The target was a putative thioesterase superfamily protein from Pseudodesulfovibrio, possibly a single domain of it.

Target sequence: MRQTIPNPFEDGECFFCGPSNEDGLKLEFFYDAEREEVSCDYVPERRFQGQGTVFHGGMQMGLLDEAMWWAGYAVTGIMQAVTVGAKFRFLRPVFIGKPVRIFCKVKKFEGNSIKLAGWIENAEGRKCTAVRGEFRVIGDDRYAQVVRGE

Starting minibinder sequence: GVKITRIPGSLKMDEKTMKKVIKEFKRKLKKSKNKKVRPFFYELKGKTYFVVFANGILDIYVDGKVYKYYVEIN

Predicted complex (target, then binder):
């Protein structure tokens, strides 16, 4: 059984998860404590079409990056973490209008490094896209430099 | 000892509810070797609380609201 993770951001303007971004996706992320993974449901919108009716790969990468942040937050409680790098694999097409579920779990948290594995499943439960990524925990002063352009 | 103080200006939770949620947090903190507590969900009287401790701050989320406390560990 999975539970909604409350959104900790005050401004609500994130394109992916911000509840106040009129142009955004307003995604909600859930945590499954038994499986130790986060998940999110999404129906790819036509405005994010890539080739033909395929959901744009760049949007898939964005969804997975967002899921990685949420997985790290769900496990550590740390908001001040930024993406260092990610490797994506596109295994099956994802189609506009067909529901997907995005998953992510923390693989390792050591020092300031959070390593994550994420994937997108289609409605049939098949893995379509996968990521291995790394986030770095940073201090409040350095975080302000990164996100606000010190 | 562990001292937990509401952050000035933040929302106040019902005292009986607060004590129960904080008791569970303290129980997890006592079991922690490195004084870290993973975020956790806590069920109380039909409501789900999400409890986060990081950087000396305890946040308790419920019903779209957040309650904030300083945590001092000796």
């Amino acid at each position: 059984m999975r539970q909604t993770i409350p959104n900790p951001f005050e401004d609500g303007e994130c394109f992916f998860c911000g509840p106040s971004n009129e142009d955004g996706l307003k995604l909600e992320f859930f945590y499954d404590a038994e499986r130790e993974e986060v998940s999110c449901d999404y129906v790819p919108e036509r405005r994010f079409q890539g080739q033909g009716t395929v959901f744009h790969g760049g949007m898939q990468m964005g969804l997975l990056d967002e899921a990685m942040w949420w997985a790290g937050y769900a496990v550590t409680g740390i908001m001040q973490a930024v993406t260092v790098g990610a490797k994506f694999r596109f295994l099956r097409p994802v189609f506009i209008g067909k529901p997907v579920r995005i998953f992510c779990k923390v693989k390792k948290f050591e020092g300031n490094s959070i390593k994550l594995a994420g994937w997108i499943e289609n409605a049939e439960g098949r893995k379509c896209t996968a990521v291995r990524g790394e986030f770095r925990v940073i201090g409040d002063d350095r975080y302000a430099q990164v996100v606000r352009g010190e | 000892g562990v001292k937990i103080t509401r952050i000035p200006g933040s929302l106040k939770m019902d005292e009986k509810t607060m004590k129960k949620v904080i008791k569970e947090f303290k129980r997890k903190l006592k079991k922690s070797k490195n004084k870290k507590v993973r975020p956790f969900f806590y069920e109380l009287k039909g409501k789900t609380y999400f409890v986060v401790f990081a950087n000396g701050i305890l946040d308790i989320y419920v019903d779209g609201k957040v309650y904030k406390y300083y945590v001092e560990i000796n």

All structures and binding outcomes described here came from prediction, and none was measured.

In the first round, introducing P39H was predicted to lower binding sharply. In the starting design, which served as the baseline, the binder's Pro39 lay in a loop against the target's Val75, Thr76 and Gly77, where a helix ends. The histidine variant could not be placed reliably on the target, perhaps because a larger, polar ring suited this close contact poorly.

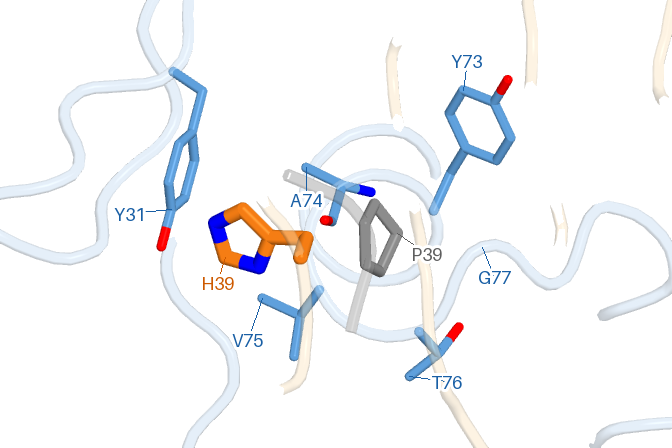
P39H near the target's Val75, Thr76 and Gly77, with the old side chain in gray, the new one in orange and target residues in blue. Throughout, dashed lines are the polar contacts of just the one model drawn; the description keeps to bonds found in a majority of the models.

With P39M, the computed affinity fell steeply, and no dependable complex emerged. Methionine is nonpolar but long and flexible, so hydrophobicity alone seemed unable to replace proline at the helix end.

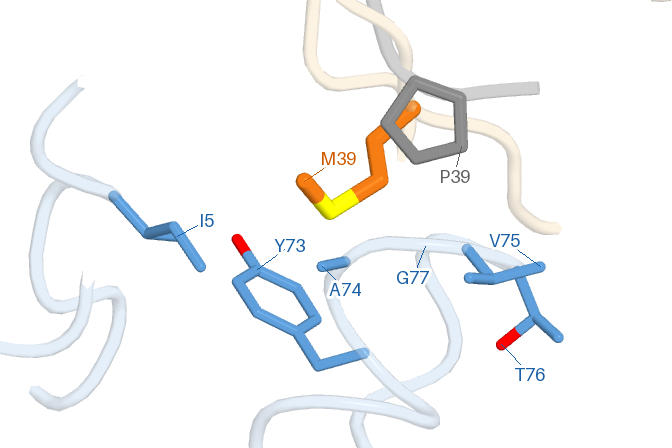
P39M beside the target's Tyr73 to Gly77.

Binding was next modelled for P39L, which hurt it badly and again left the arrangement uncertain. Like histidine and methionine, leucine adds bulk and removes the ring that restrains the backbone. Either the fit against the target's Val75 to Gly77 or the shape of the binder's loop may have suffered.

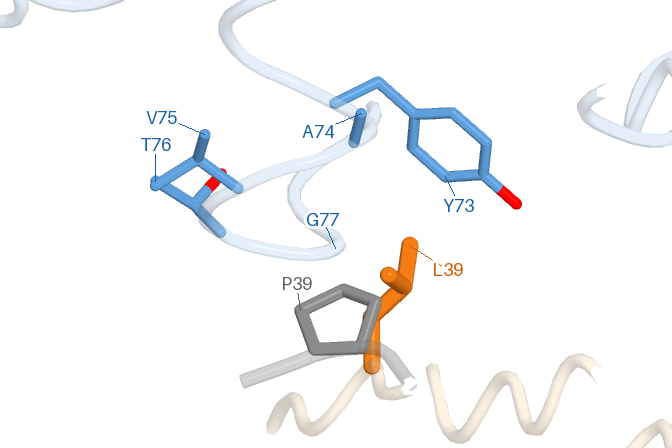
P39L with target residues Tyr73 to Gly77.

The predicted change in binding for F41G/F50L was a large decrease. These binder phenylalanines sat on the second and third strands, with Phe41 meeting the target's Gln3, Thr4, Ile5 and Tyr31, and Phe50 meeting its Ile5, Pro6 and Tyr73. Removing both rings probably stripped away much of the nonpolar contact, although the edits could not be judged separately.

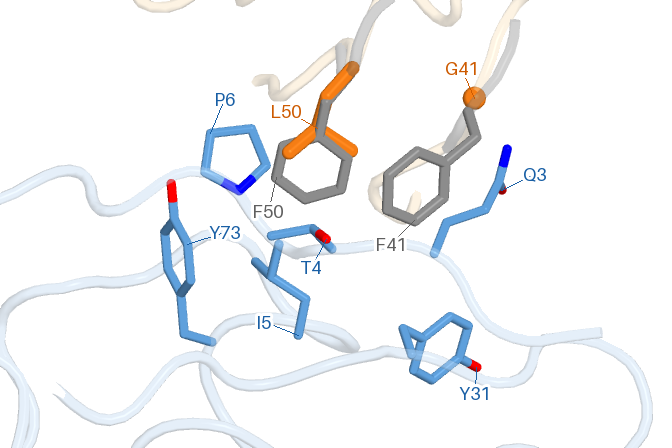
F41G/F50L laid onto the baseline pose, near the target's Gln3 to Pro6, Tyr31 and Tyr73.

Introducing P39A/E43D was expected to weaken binding greatly, and the model found no convincing placement. Alanine offered less surface than proline to the target's helix end, while aspartate shortened the second-strand side chain that had hydrogen-bonded to the target's Gln3. Either could have contributed.

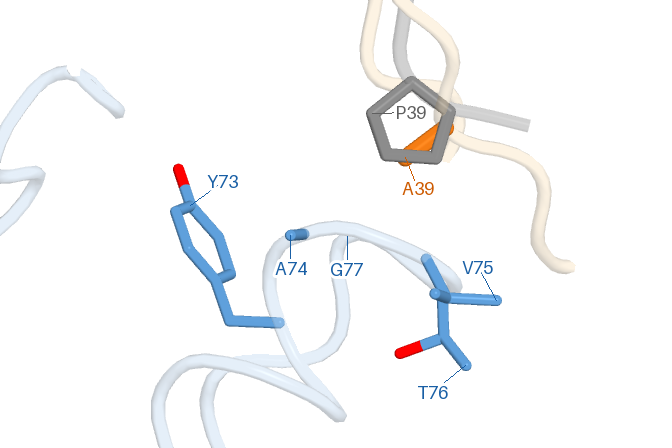
P39A near the target's Val75, Thr76 and Gly77.

With R38E/P39N, the modelled affinity dropped far below the baseline. The binder's Arg38, in the same loop as Pro39, had only grazed the target's Glu36 and Val75. Glutamate there might repel Glu36, and asparagine put a polar amide in place of the proline, but the uncertain complex confirmed neither explanation.

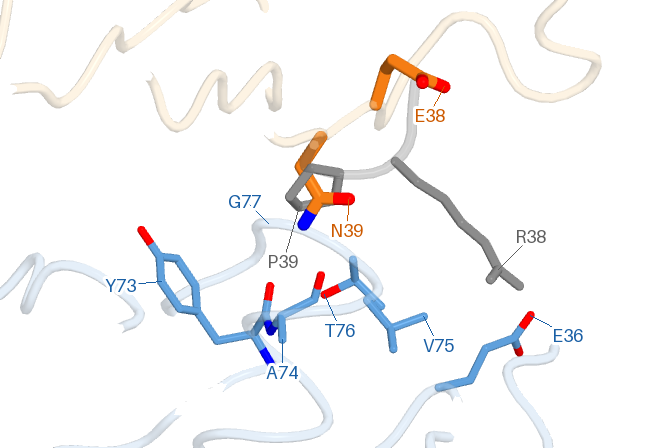
R38E/P39N superimposed on the baseline pose, with the target's Glu36 and Tyr73 to Gly77.

Binding was computed for F41R, which harmed it severely and left no trustworthy interface. A flexible, charged side chain was presumably a poor substitute for a flat ring against the target's Ile5 and Tyr31.

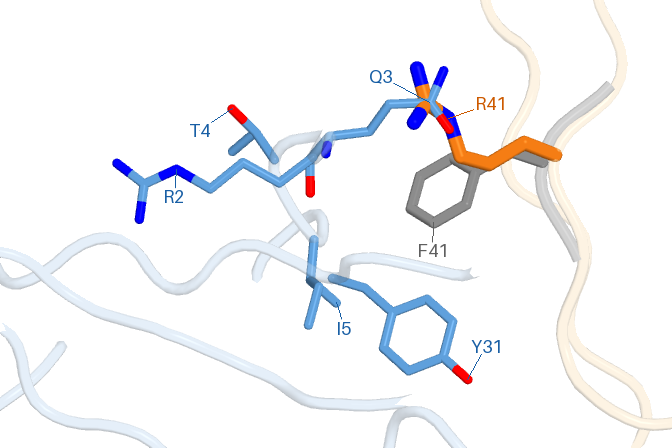
F41R laid onto the baseline pose, near the target's Gln3, Thr4, Ile5 and Tyr31.

For F41W, the predicted change in binding was a large increase. Tryptophan kept the contacts with the target's Gln3, Ile5 and Tyr31 and formed a hydrogen bond to the backbone of its Thr4. The indole, a broad aromatic surface with an NH donor, appeared well suited to a loop presenting both nonpolar side chains and accessible backbone. The bond from the binder's Glu43 to the target's Gln3 disappeared, suggesting that it was dispensable. This variant became the baseline.

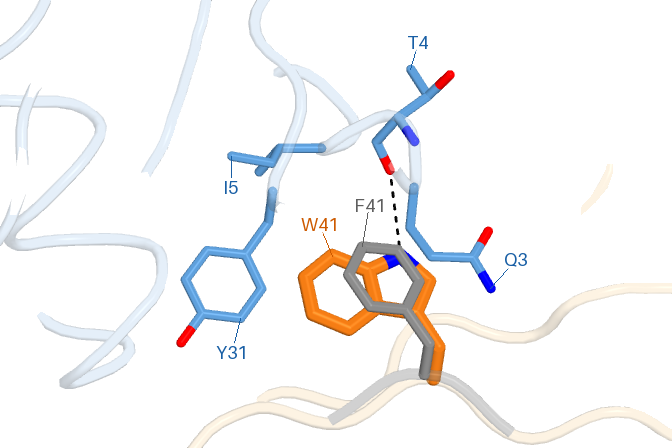
F41W with the target's Gln3, Thr4, Ile5 and Tyr31.

Introducing P39V/A54Y was predicted to reduce binding heavily, and the binder's position became uncertain. In the new baseline, Pro39 touched the target's Ala74 as well as Val75 to Gly77, while the binder's Ala54, on the third strand, just brushed Gly77. Tyrosine may have crowded that spot, though losing proline might have been enough.

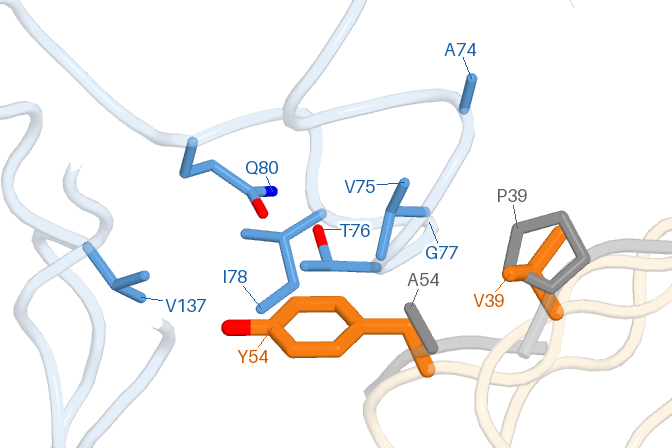
P39V/A54Y near the target's Ala74 to Ile78 and Gln80.

With F50I, the expected affinity fell markedly, and no reliable complex was obtained. Isoleucine is hydrophobic, but it is smaller than phenylalanine and branches close to the backbone. It probably could not span the target's Ile5, Pro6 and Tyr73 as an aromatic ring did.

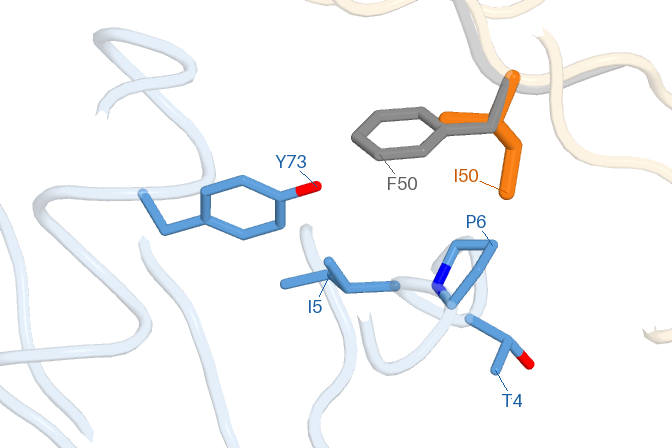
F50I placed on the baseline pose, beside the target's Ile5, Pro6 and Tyr73.

Binding was modelled for R38K/Y61R, which hurt it greatly. The binder's Arg38 had by now been hydrogen-bonding to the target's Tyr31 and touching Val75, and its Tyr61, on the fourth strand, had rested against the target's Pro6 and Pro8. Lysine kept the charge with less reach, and arginine removed a ring of the kind that stacks well on prolines. The unresolved complex did not show which mattered more.

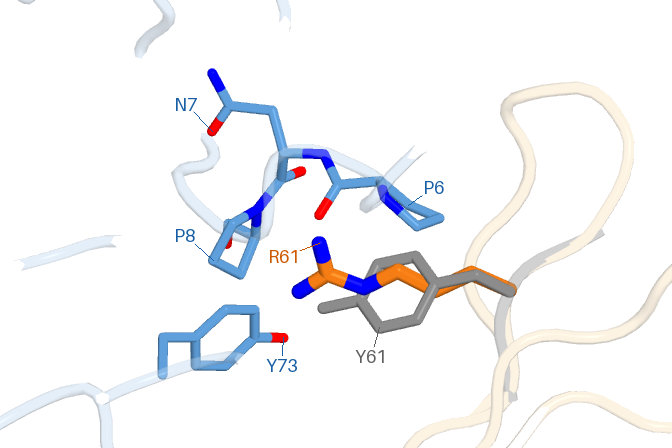
Y61R laid onto the baseline pose, near the target's Pro6, Asn7 and Pro8.

The computed change in binding for R38I/N55L was a steep decrease, with no credible placement. Both binder loop residues had made hydrogen bonds, Arg38 to the target's Tyr31 and Asn55 to its Gln80. Nonpolar side chains could make neither bond, which may explain the loss.

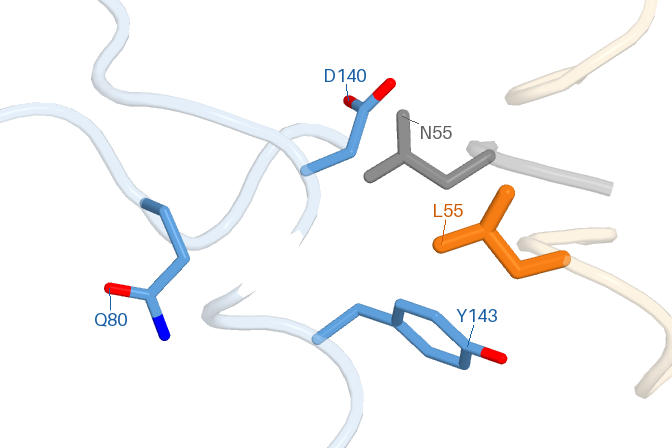
N55L with the target's Gln80, Asp140 and Tyr143.

Introducing P39A/V52R was predicted to lower binding, though less drastically, and the binder settled in a shifted position. Its Ala39 only skimmed the target's Val75 to Gly77. On the third strand, Arg52 kept valine's contacts with the target's Tyr73 and Gly77, reached Met79 and hydrogen-bonded to the Gly77 backbone. The binder's Trp41 traded its bond to the target's Thr4 backbone for one to the Ala74 backbone, and its Thr48 met Gln3. However, the binder's Phe50 and Tyr61 lost the target's Ile5 and Pro8, respectively. The new contacts apparently did not make up for the lost packing.

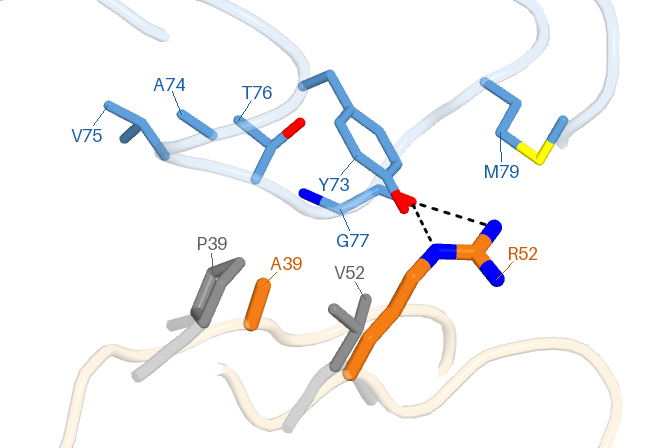
P39A/V52R among the target's Tyr73 to Gly77 and Met79.

With F50L/A54K, the modelled affinity fell far, and the complex was poorly defined. Leucine removed the ring facing the target's Ile5, Pro6 and Tyr73, echoing F50I, while lysine brought a long, charged side chain near its Gly77. Their separate effects remained unknown.

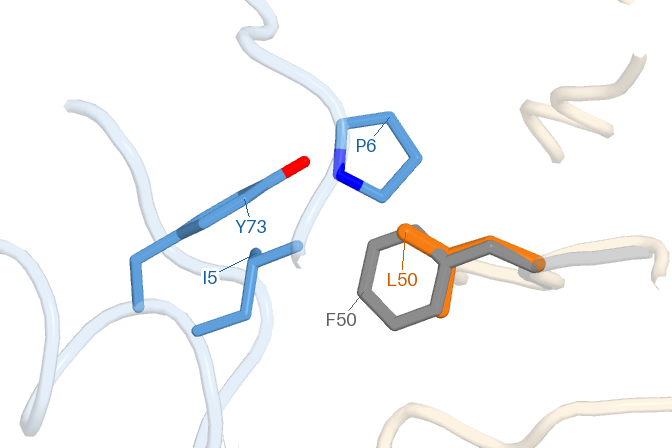
F50L superimposed on the baseline pose, with the target's Ile5, Pro6 and Tyr73.

Binding was computed for W41F/F50W, which helped it. The restored Phe41 touched the target's Gln3, Thr4 and Tyr31, giving up Ile5 and the backbone hydrogen bond. Trp50 retained the target's Ile5, Pro6 and Tyr73, extended to Tyr31 and Ala74, and hydrogen-bonded to Tyr73. The binder's Arg38 also gained a salt bridge with the target's Glu36, and its Glu43 regained the bond to Gln3. This variant differed from the starting design only by F50W, so the gain could be traced to that edit, whose larger ring seemed to tie the target's N-terminal loop to its helix. It became the baseline.

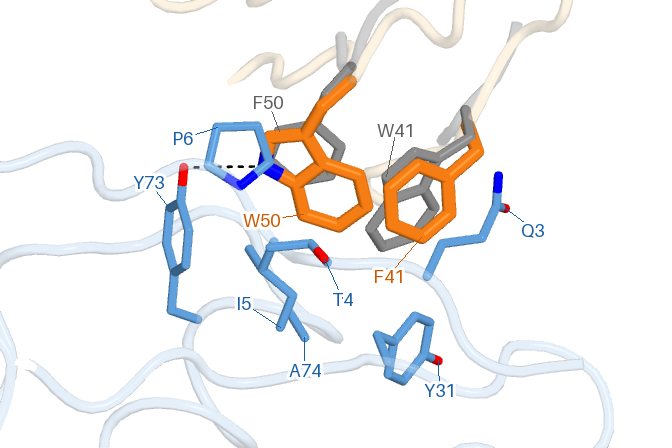
W41F/F50W with the target's Gln3 to Pro6, Tyr31, Tyr73 and Ala74.

The predicted change in binding for F41M/Y61W was a large decrease, and the interface could not be resolved. Methionine removed the ring beside the target's Gln3, Thr4 and Tyr31, while tryptophan enlarged the one against its Pro6 and Pro8. The lost ring was a plausible cause, but poor fit of the larger one could not be excluded.

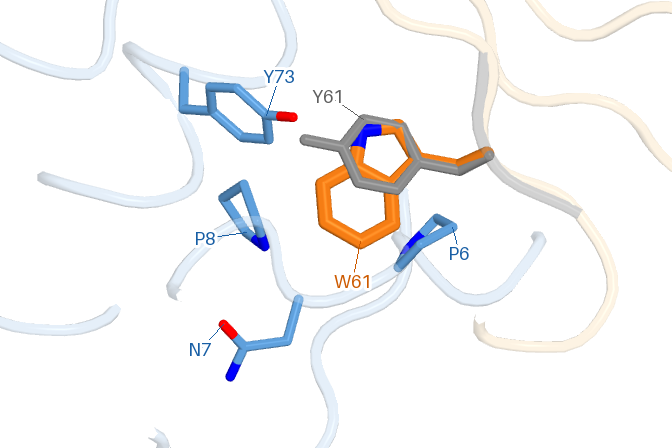
Y61W laid onto the baseline pose, near the target's Pro6, Asn7 and Pro8.

Introducing P39G/V52S was expected to cut binding sharply, and no dependable arrangement was found. Glycine probably loosened the binder's loop at the target's Ala74 to Gly77, and serine left less nonpolar surface against its Tyr73 and Gly77.

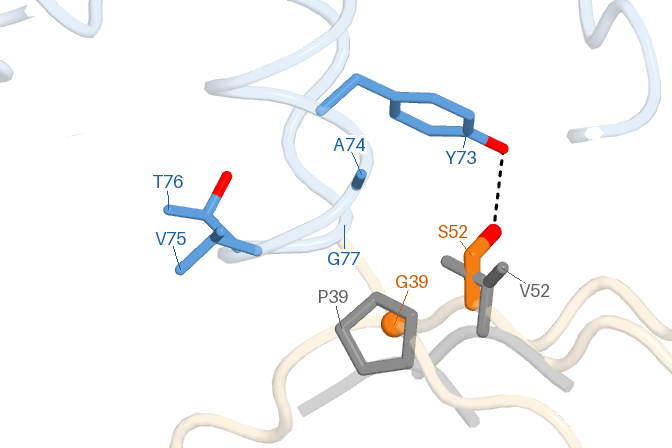
P39G/V52S beside the target's Tyr73 to Gly77.

The best design overall was therefore the one carrying F50W alone. It had a confidently modelled interface and was predicted to bind far better than the starting design.

Final sequence: GVKITRIPGSLKMDEKTMKKVIKEFKRKLKKSKNKKVRPFFYELKGKTYWVVFANGILDIYVDGKVYKYYVEIN

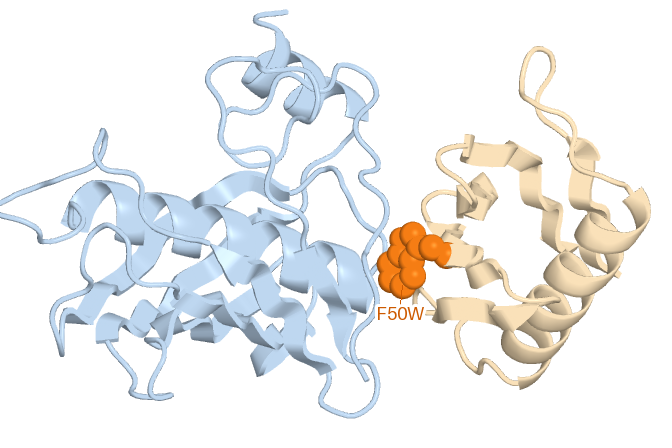
The final complex, with the target in pale blue, the binder in pale orange and the side chain that differs from the start as orange spheres.

For this target, the predictions favored aromatic rings on the binder's strands. Position 50 did best with tryptophan, reaching the target's Ile5, Pro6, Tyr31, Tyr73 and Ala74. Position 41 suited phenylalanine or tryptophan against the target's Gln3, Thr4 and Tyr31, although tryptophan at both positions was never tried. Proline was favored at position 39, against the target's Ala74 to Gly77, since every variant without it fared worse.

Support for the other binder positions was weaker, because they changed only in paired edits. The best model kept Val52 against the target's Tyr73 and Gly77, Tyr61 against its Pro6 and Pro8, and a small Ala54. It also paired the binder's Arg38, Glu43 and Asn55 with the target's Glu36, Gln3 and Gln80, respectively. Above all, the predictions argued against replacing Pro39 and against non-aromatic side chains at positions 41 and 50, even hydrophobic ones.